Designing a minibinder for Rikenellaceae NusG

The binder covers a broad surface of the transcription antitermination factor NusG from Rikenellaceae, spanning two helical stretches and neighboring strands and loops. Hydrophobic side chains lie there among charged ones and exposed backbone groups.

The target sequence: MFDQRGDEEHWYALKVFYNRVFEVERLLAQDGVKSYIPLRCVETTVGGRTIRRREPAVSSLMFVRGREQYVLELSKRLKNTMPLMAYFDRDTRKPAVISDLEMNVFMLVTSTGDPGLEYLGEEPSDLRSGDRVRVTEGPFKGAEGYIKRIKGNRRLIVSIEGVVAVATTYIPGCFLEKIA

The starting 64-residue minibinder: RKYEEVENTNEFELGGRRYRLRIISRYDIDGDPRDYAVRYVLRNLDDPDDVYRYRRFSSYYDDR

Predicted complex (target, then binder):
């Protein structure tokens, strides 16, 4: 079978203009299409009362699992209502496919609700260098990534190439296993 | 009904372990469509006690 990227479901990153990620999420659910919005916990004070809420951890960023053609048609369908665009791979000039490994690790880490996660936004250079490790214990058990020192602290960096990187809180070295 | 509930469920494998991530979003039908509450439930299907206790939270009151 001719197995091009357009024939299989993959994860894609979307930039949803005006940060309308929840409106798009609702529409995707009506289509039966899986999506993911990384969220962070934020505390605010309203009338002297502390309220905890969830908001997009990275403005305008969400992920969709589907066929390439669906993603391209979604962009056209929503052009006048909830405009969005997929992140494109420069070399292929098509929506950039996110590997299941990258996406699954990202969802595992970011869905923990750990307030110590730091979203780096644009991916700094060299975050994908050095030993690759797996977390064997603790709240990030099962995650994989690279160990980097950020602001004097050793952190696990989990990233989706060209889209987003996140640094965990401190992970004891005894919880880390070198895997490549 | 006062709200619409949407669930996204993804099952995946990492390091030989199977996980199920449920994302349950609730939207206020009668109010601002940007009012929402979201919870994530992550389970390790091969050892539910391993990660289950760390993955549950809710924010139904947090969109105001």
């Amino acid at each position: 079978m001719f197995d091009q990227r357009g024939d299989e479901e993959h994860w894609y990153a979307l930039k949803v203009f005006y940060n309308r990620v929840f409106e798009v999420e609702r529409l995707l659910a009506q289509d039966g299409v899986k999506s993911y919005i990384p969220l962070r916990c934020v505390e605010t004070t309203v009338g002297g009362r502390t309220i905890r809420r969830r908001e997009p951890a990275v403005s305008s960023l969400m992920f969709v699992r589907g066929r390439e053609q669906y993603v391209l048609e979604l962009s056209k369908r929503l052009k006048n209502t909830m405009p969005l665009m997929a992140y494109f791979d420069r070399d292929t000039r098509k929506p950039a496919v996110i590997s299941d490994l990258e996406m699954n690790v990202f969802m595992l880490v970011t869905s923990t609700g750990d307030p110590g996660l730091e979203y780096l936004g644009e991916e700094p250079s060299d975050l994908r260098s050095g030993d690759r490790v797996r977390v064997t214990e603790g709240p990030f058990k099962g995650a994989e990534g690279y160990i980097k020192r950020i602001k004097g602290n050793r952190r696990l960096i989990v990233s989706i190439e060209g889209v987003v990187a996140v640094a965990t809180t401190y992970i004891p070295g005894c919880f880390l296993e070198k895997i490549a | 009904r006062k709200y619409e509930e949407v669930e996204n469920t993804n099952e995946f494998e990492l390091g030989g372990r199977r996980y199920r991530l449920r994302i349950i979003s609730r939207y206020d039908i009668d109010g601002d469509p940007r009012d929402y509450a979201v919870r994530y439930v992550l389970r390790n299907l091969d050892d539910p006690d391993d990660v289950y206790r760390y993955r549950r939270f809710s924010s139904y009151y947090d969109d105001r």

All structures and binding outcomes here are computer predictions from a model of the interface, and none is measured. Each variant mutates the running best, which is initially the starting design.

Problem: What does G15->I do in a binder loop?

Solution: The modelled interface holds steady, and the mutation is not kept. Glycine only grazes target R134, whereas isoleucine rests against R134 and G142. Binder Y52 and R53 also reach target P139, but the added contacts bring no clear benefit.

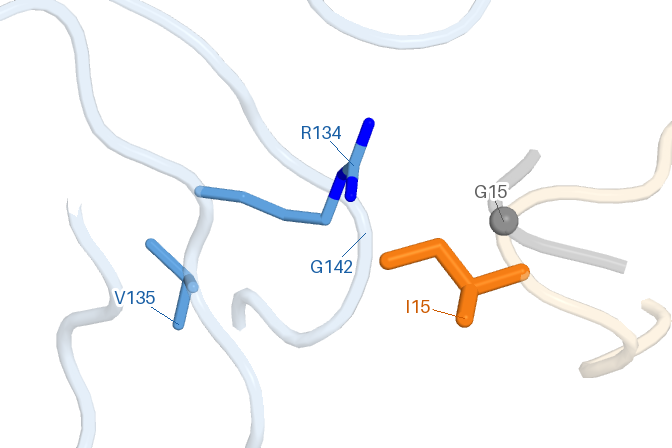
G15->I beside target R134, V135 and G142, with the old side chain gray, the new one orange and target residues blue. In every panel, a dashed line is a polar contact in that particular model; the description keeps to bonds found in a majority of the models.

Problem: How does I23->E + D62->I fare, in strand 2 and the tail?

Solution: The modelled interface deteriorates. Binder I23 lies against target Y36, while D62 just brushes target R54. The variant cannot be placed reliably. A charge replacing a hydrophobic contact may be responsible, though neither mutation is tested alone.

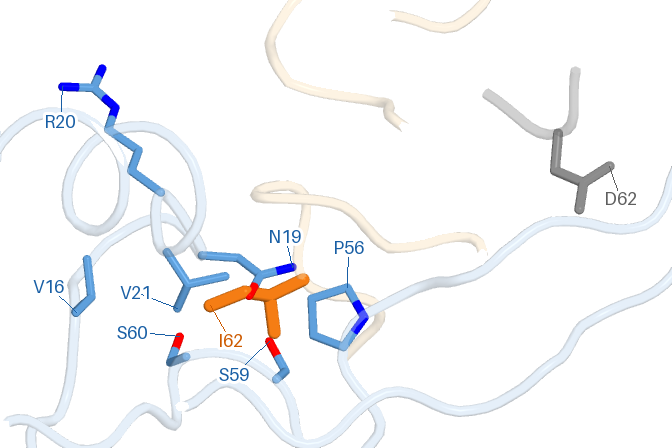
D62->I overlaid on the earlier pose, near target N19, R20 and P56.

Problem: What follows from Y19->E + S59->W, in strand 2 and the tail?

Solution: The modelled interface deteriorates sharply, leaving no dependable pose. Binder Y19 covers target L108, and S59 has no lasting partner. Glutamate probably suits that leucine poorly, but the bulky tryptophan could also contribute.

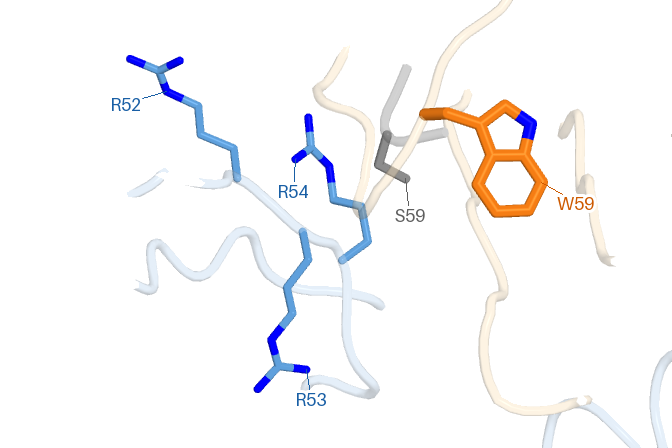
S59->W overlaid on the earlier pose, near target R52, R53 and R54.

Problem: What happens with Y27->D + Y36->D, in strands 2 and 3?

Solution: A large deterioration follows, and the variant's placement is uncertain. Both binder tyrosines touch target F22. Binder Y27 also meets R26 and hydrogen-bonds to E25, while binder Y36 leans on R54 and bonds to its backbone. Short aspartates presumably cannot replace those rings, even beside arginines.

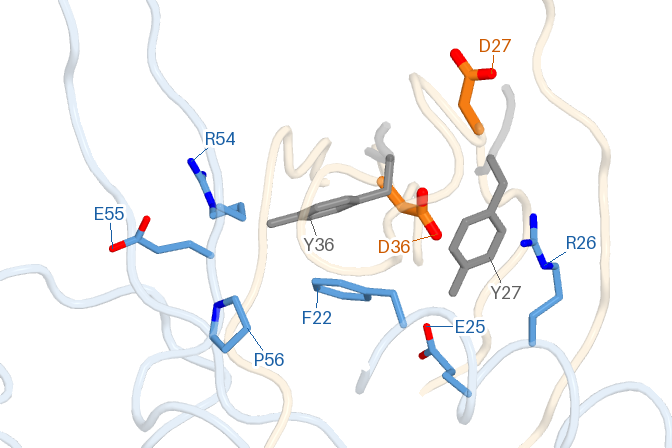
Y27->D + Y36->D overlaid on the earlier pose, near target F22, E25, R26 and R54.

Problem: What is the effect of F12->D, in strand 1?

Solution: This mutation alone makes the modelled interface deteriorate greatly, with no trustworthy pose. Binder F12 sits against N104 and M107 on a target helix. Aspartate removes the ring and adds a charge that is likely costly to bury.

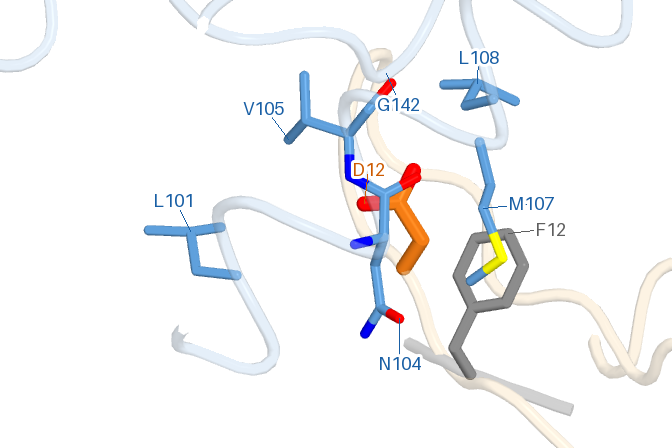
F12->D overlaid on the earlier pose, near target N104, M107 and L108.

Problem: What about F12->A + L14->H + G15->M, in strand 1 and the following loop?

Solution: Again the modelled interface deteriorates severely, and no clear pose emerges. Binder L14 ordinarily joins F12 on that helix, touching target N104, V105 and L108. Shrinking one and making the other polar probably erodes this hydrophobic patch, though the three effects cannot be separated.

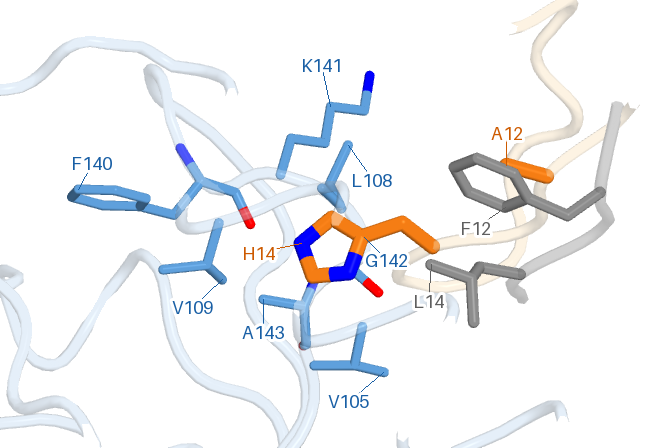
F12->A + L14->H overlaid on the earlier pose, near target V105, L108 and G142.

Problem: Where does L14->F + Y61->M lead?

Solution: The modelled interface deteriorates, and the new contacts are uncertain. Phenylalanine stays hydrophobic but may fit less well than leucine against target V105 and L108. Binder Y61, in the tail, only skims target R52, yet its replacement might matter too.

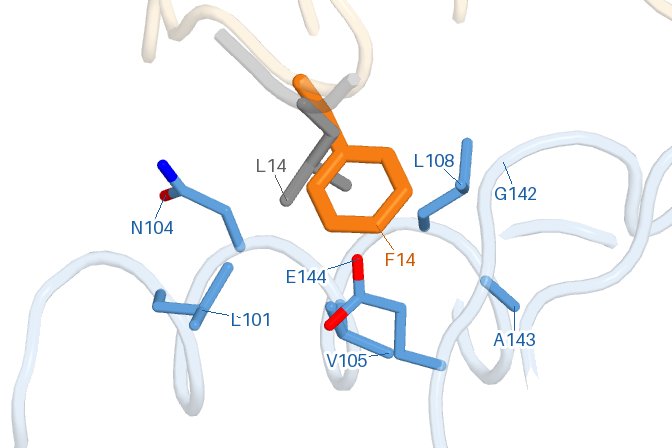
L14->F beside target N104, V105, L108 and G142.

Problem: What does R53->F do in strand 4?

Solution: The modelled interface improves, making this the running best. The binder's arginine has no consistent partner, whereas phenylalanine settles against target P139. Aromatic rings pair well with proline, a plausible source of the gain. Binder L14 also reaches target G142, although L42 leaves target L108.

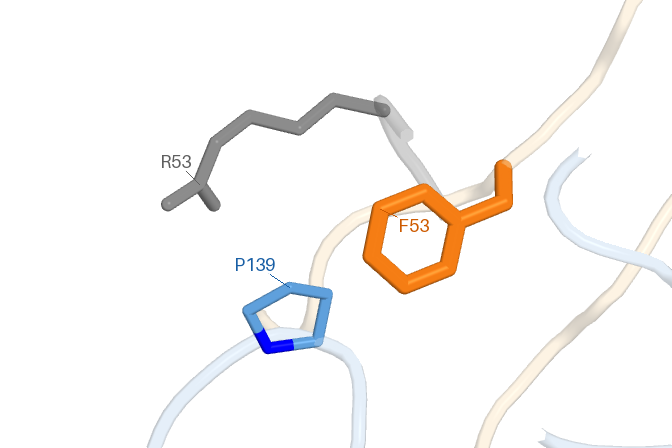
R53->F beside target P139, with the old binder overlaid on the new pose.

Problem: And R55->Y, on the same strand?

Solution: Here the modelled interface deteriorates steeply. Binder R55 hydrogen-bonds to the backbone of target T112. Tyrosine may be unable to reproduce that bond, though there is no reliable pose to confirm this.

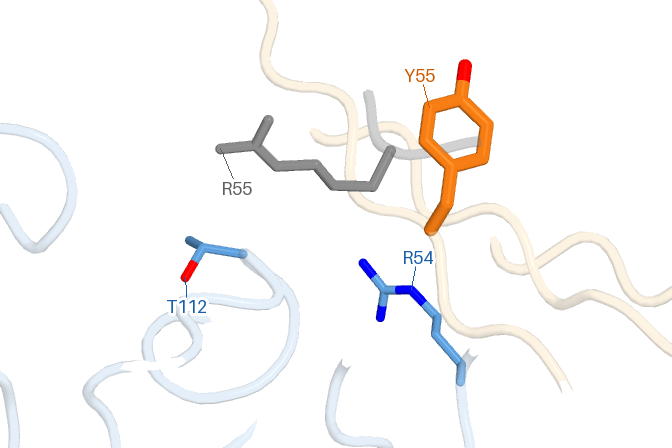
R55->Y overlaid on the earlier pose, near target R54 and T112.

Problem: How does E4->R + Y61->S compare, in strand 1 and the tail?

Solution: The modelled interface is essentially unchanged, so the running best stays. Binder E4 forms a salt bridge with target R26, while arginine merely brushes Q30. Binder S61 grazes target R52, where tyrosine has no steady contact. The salt bridge appears dispensable.

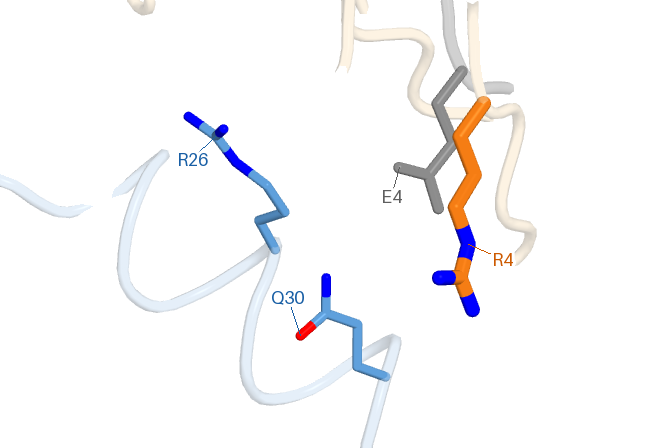
E4->R beside target R26 and Q30.

Problem: What comes of Y40->P + S59->P + Y61->F, in strand 3 and the tail?

Solution: The modelled interface deteriorates heavily, with no settled pose. Binder Y40 touches target Y36, L39 and S111 and bonds to the I37 backbone, while the two tail residues make little contact. Proline cannot form that bond and restricts the chain, but the cause could lie in the combination.

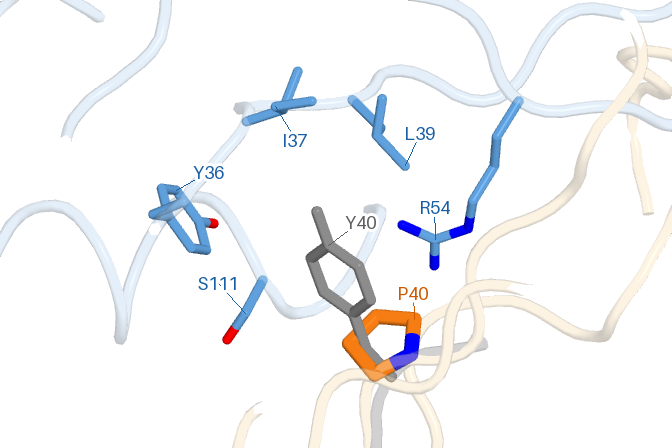
Y40->P overlaid on the earlier pose, near target Y36, I37, L39 and S111.

Problem: What does Y40->W do alone?

Solution: It brings a large deterioration, and the binder cannot be positioned with confidence. Tryptophan lacks tyrosine's hydroxyl, and its wider, rigid ring may crowd the space around target Y36, L39 and S111.

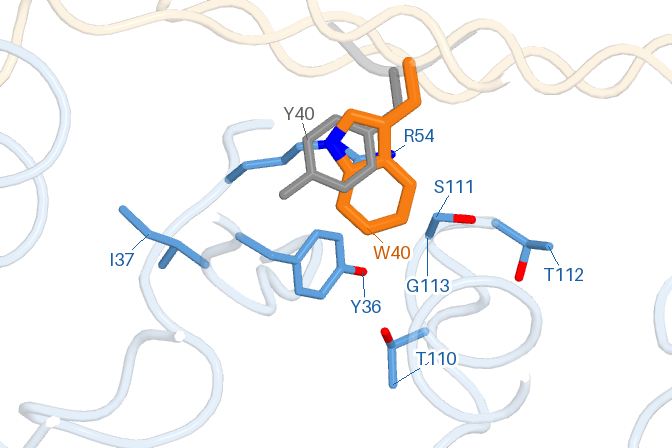
Y40->W overlaid on the earlier pose, near target Y36, I37 and S111.

Problem: How does Y54->D + S58->D + S59->P fare, in strand 4 and the tail?

Solution: The modelled interface improves greatly, and all three mutations are carried forward. Binder position 54 has no steady partner before or after. Positions 58 and 59 go from grazing target R52, R53 and R54 to grazing I51 and R52. Farther away, binder N10 trades target W11 for a hydrogen bond to K34. These contacts do not explain so large a gain. Negative charge may complement the target's arginines, and proline may steady the tail.

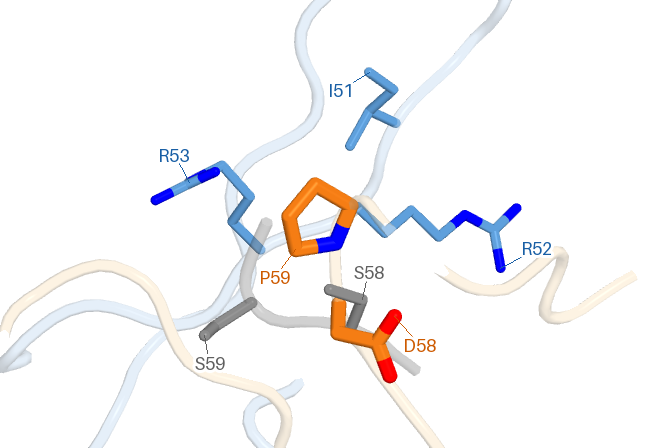
S58->D + S59->P beside target I51, R52 and R53, with the old binder overlaid on the new pose.

Problem: What follows from N8->H + Y19->M + L21->Y, in strands 1 and 2?

Solution: The modelled interface deteriorates drastically, leaving the pose unresolved. Binder N8 and Y19 hydrogen-bond to the target backbone at S35 and K141 respectively, and L21 nestles against target M107 and S111. Lost bonds, extra bulk or both could be responsible.

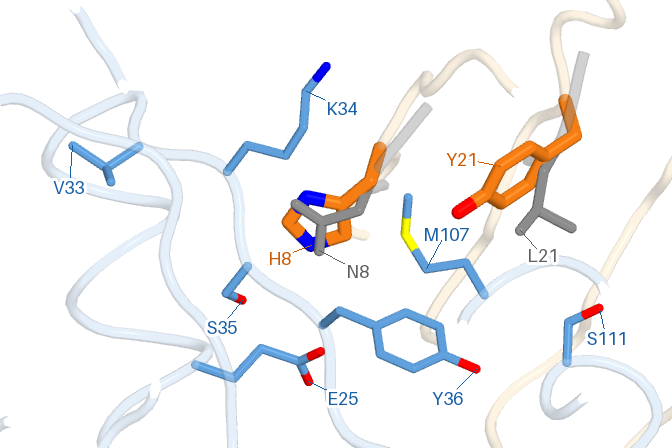
N8->H + L21->Y overlaid on the earlier pose, near target K34, S35, M107 and S111.

Problem: What is the effect of Y27->W?

Solution: The modelled interface deteriorates by a wide margin. Tryptophan keeps target R26 and reaches Q30, but loses tyrosine's contact with F22 and its hydrogen bond to E25. The binder's first strand sheds contacts too. This site seems to need tyrosine's particular shape and hydroxyl.

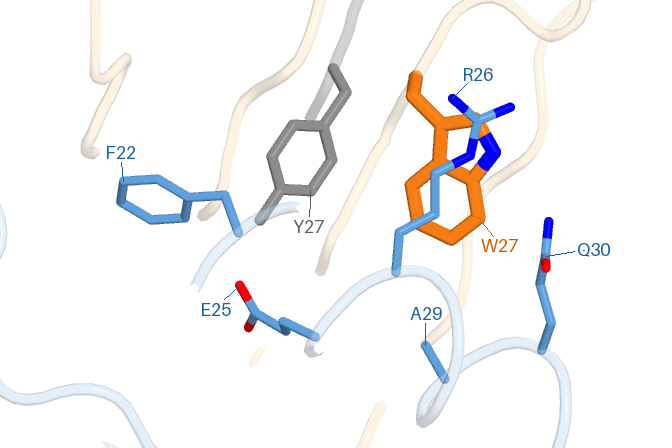
Y27->W beside target F22, E25, R26 and Q30.

Problem: What happens with E4->L + I23->S + Y40->R?

Solution: The modelled interface stays about level, and the variant is set aside. Binder L4 lies more fully against target R26 than glutamate does, while S23 gives up target Y36. Binder Y40 by now touches target R54 and S111, bonding to R54; arginine instead meets L39 and S111 and bonds to the I37 backbone. Gains and losses may cancel.

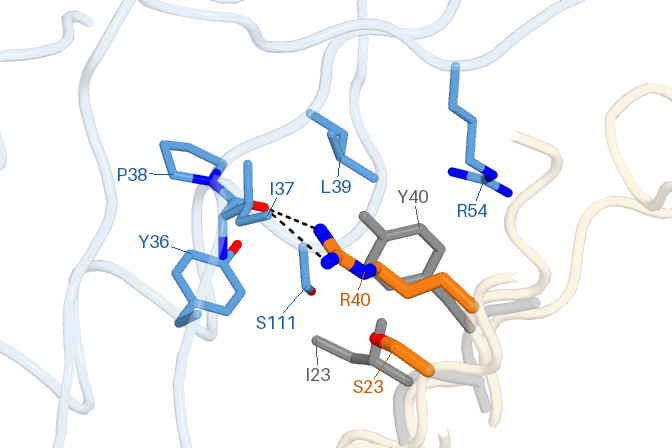
I23->S + Y40->R beside target Y36, I37, L39 and S111.

Problem: Where does Y40->P + Y52->I lead, in strands 3 and 4?

Solution: The modelled interface improves, giving a new running best. Proline keeps contact with target R54 but loses the hydrogen bond and S111. Binder I52 rests on target P139, where tyrosine has no lasting contact. That hydrophobic gain may drive the result, though it is not isolated. Y40->P also appears in an earlier deterioration, so its companion mutations or the altered background evidently matter.

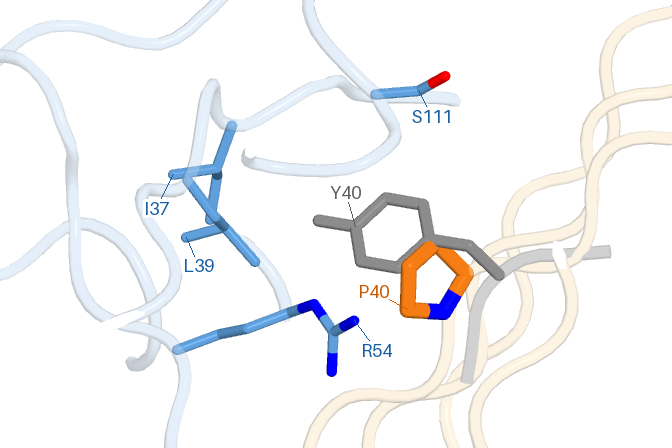
Y40->P beside target I37, L39, R54 and S111.

The overall best design carries Y40->P + Y52->I + R53->F + Y54->D + S58->D + S59->P. Its interface is confidently predicted and greatly improved over the start.

Its sequence: RKYEEVENTNEFELGGRRYRLRIISRYDIDGDPRDYAVRPVLRNLDDPDDVIFDRRFDPYYDDR

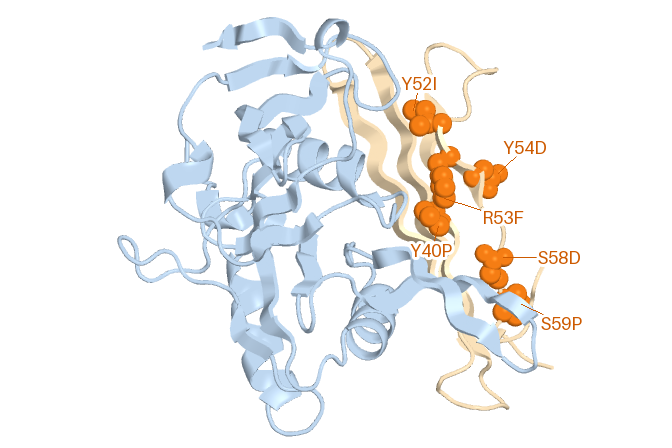
The final complex, with the target pale blue, the binder pale orange and mutated side chains as orange spheres.

The predictions favor a binder that covers the target helix from N104 to S111 with hydrophobic side chains: F12, L14, Y19 and L21. They favor tyrosine at binder position 27, with its ring against target F22 and R26 and a hydrogen bond to E25, while binder N8 and T9 bond to target S35 and K34. Hydrophobic residues suit binder positions 52 and 53, which end up against target P139 and T112. Binder D54, D58 and P59 are favored as a group.

The models argue against aspartate at binder position 12, tryptophan at 27 or 40, and tyrosine in place of R55. Variants that put acids in place of the binder's contacting tyrosines also fare poorly. Position 4 appears tolerant, and position 40 can accept proline or arginine in some combinations.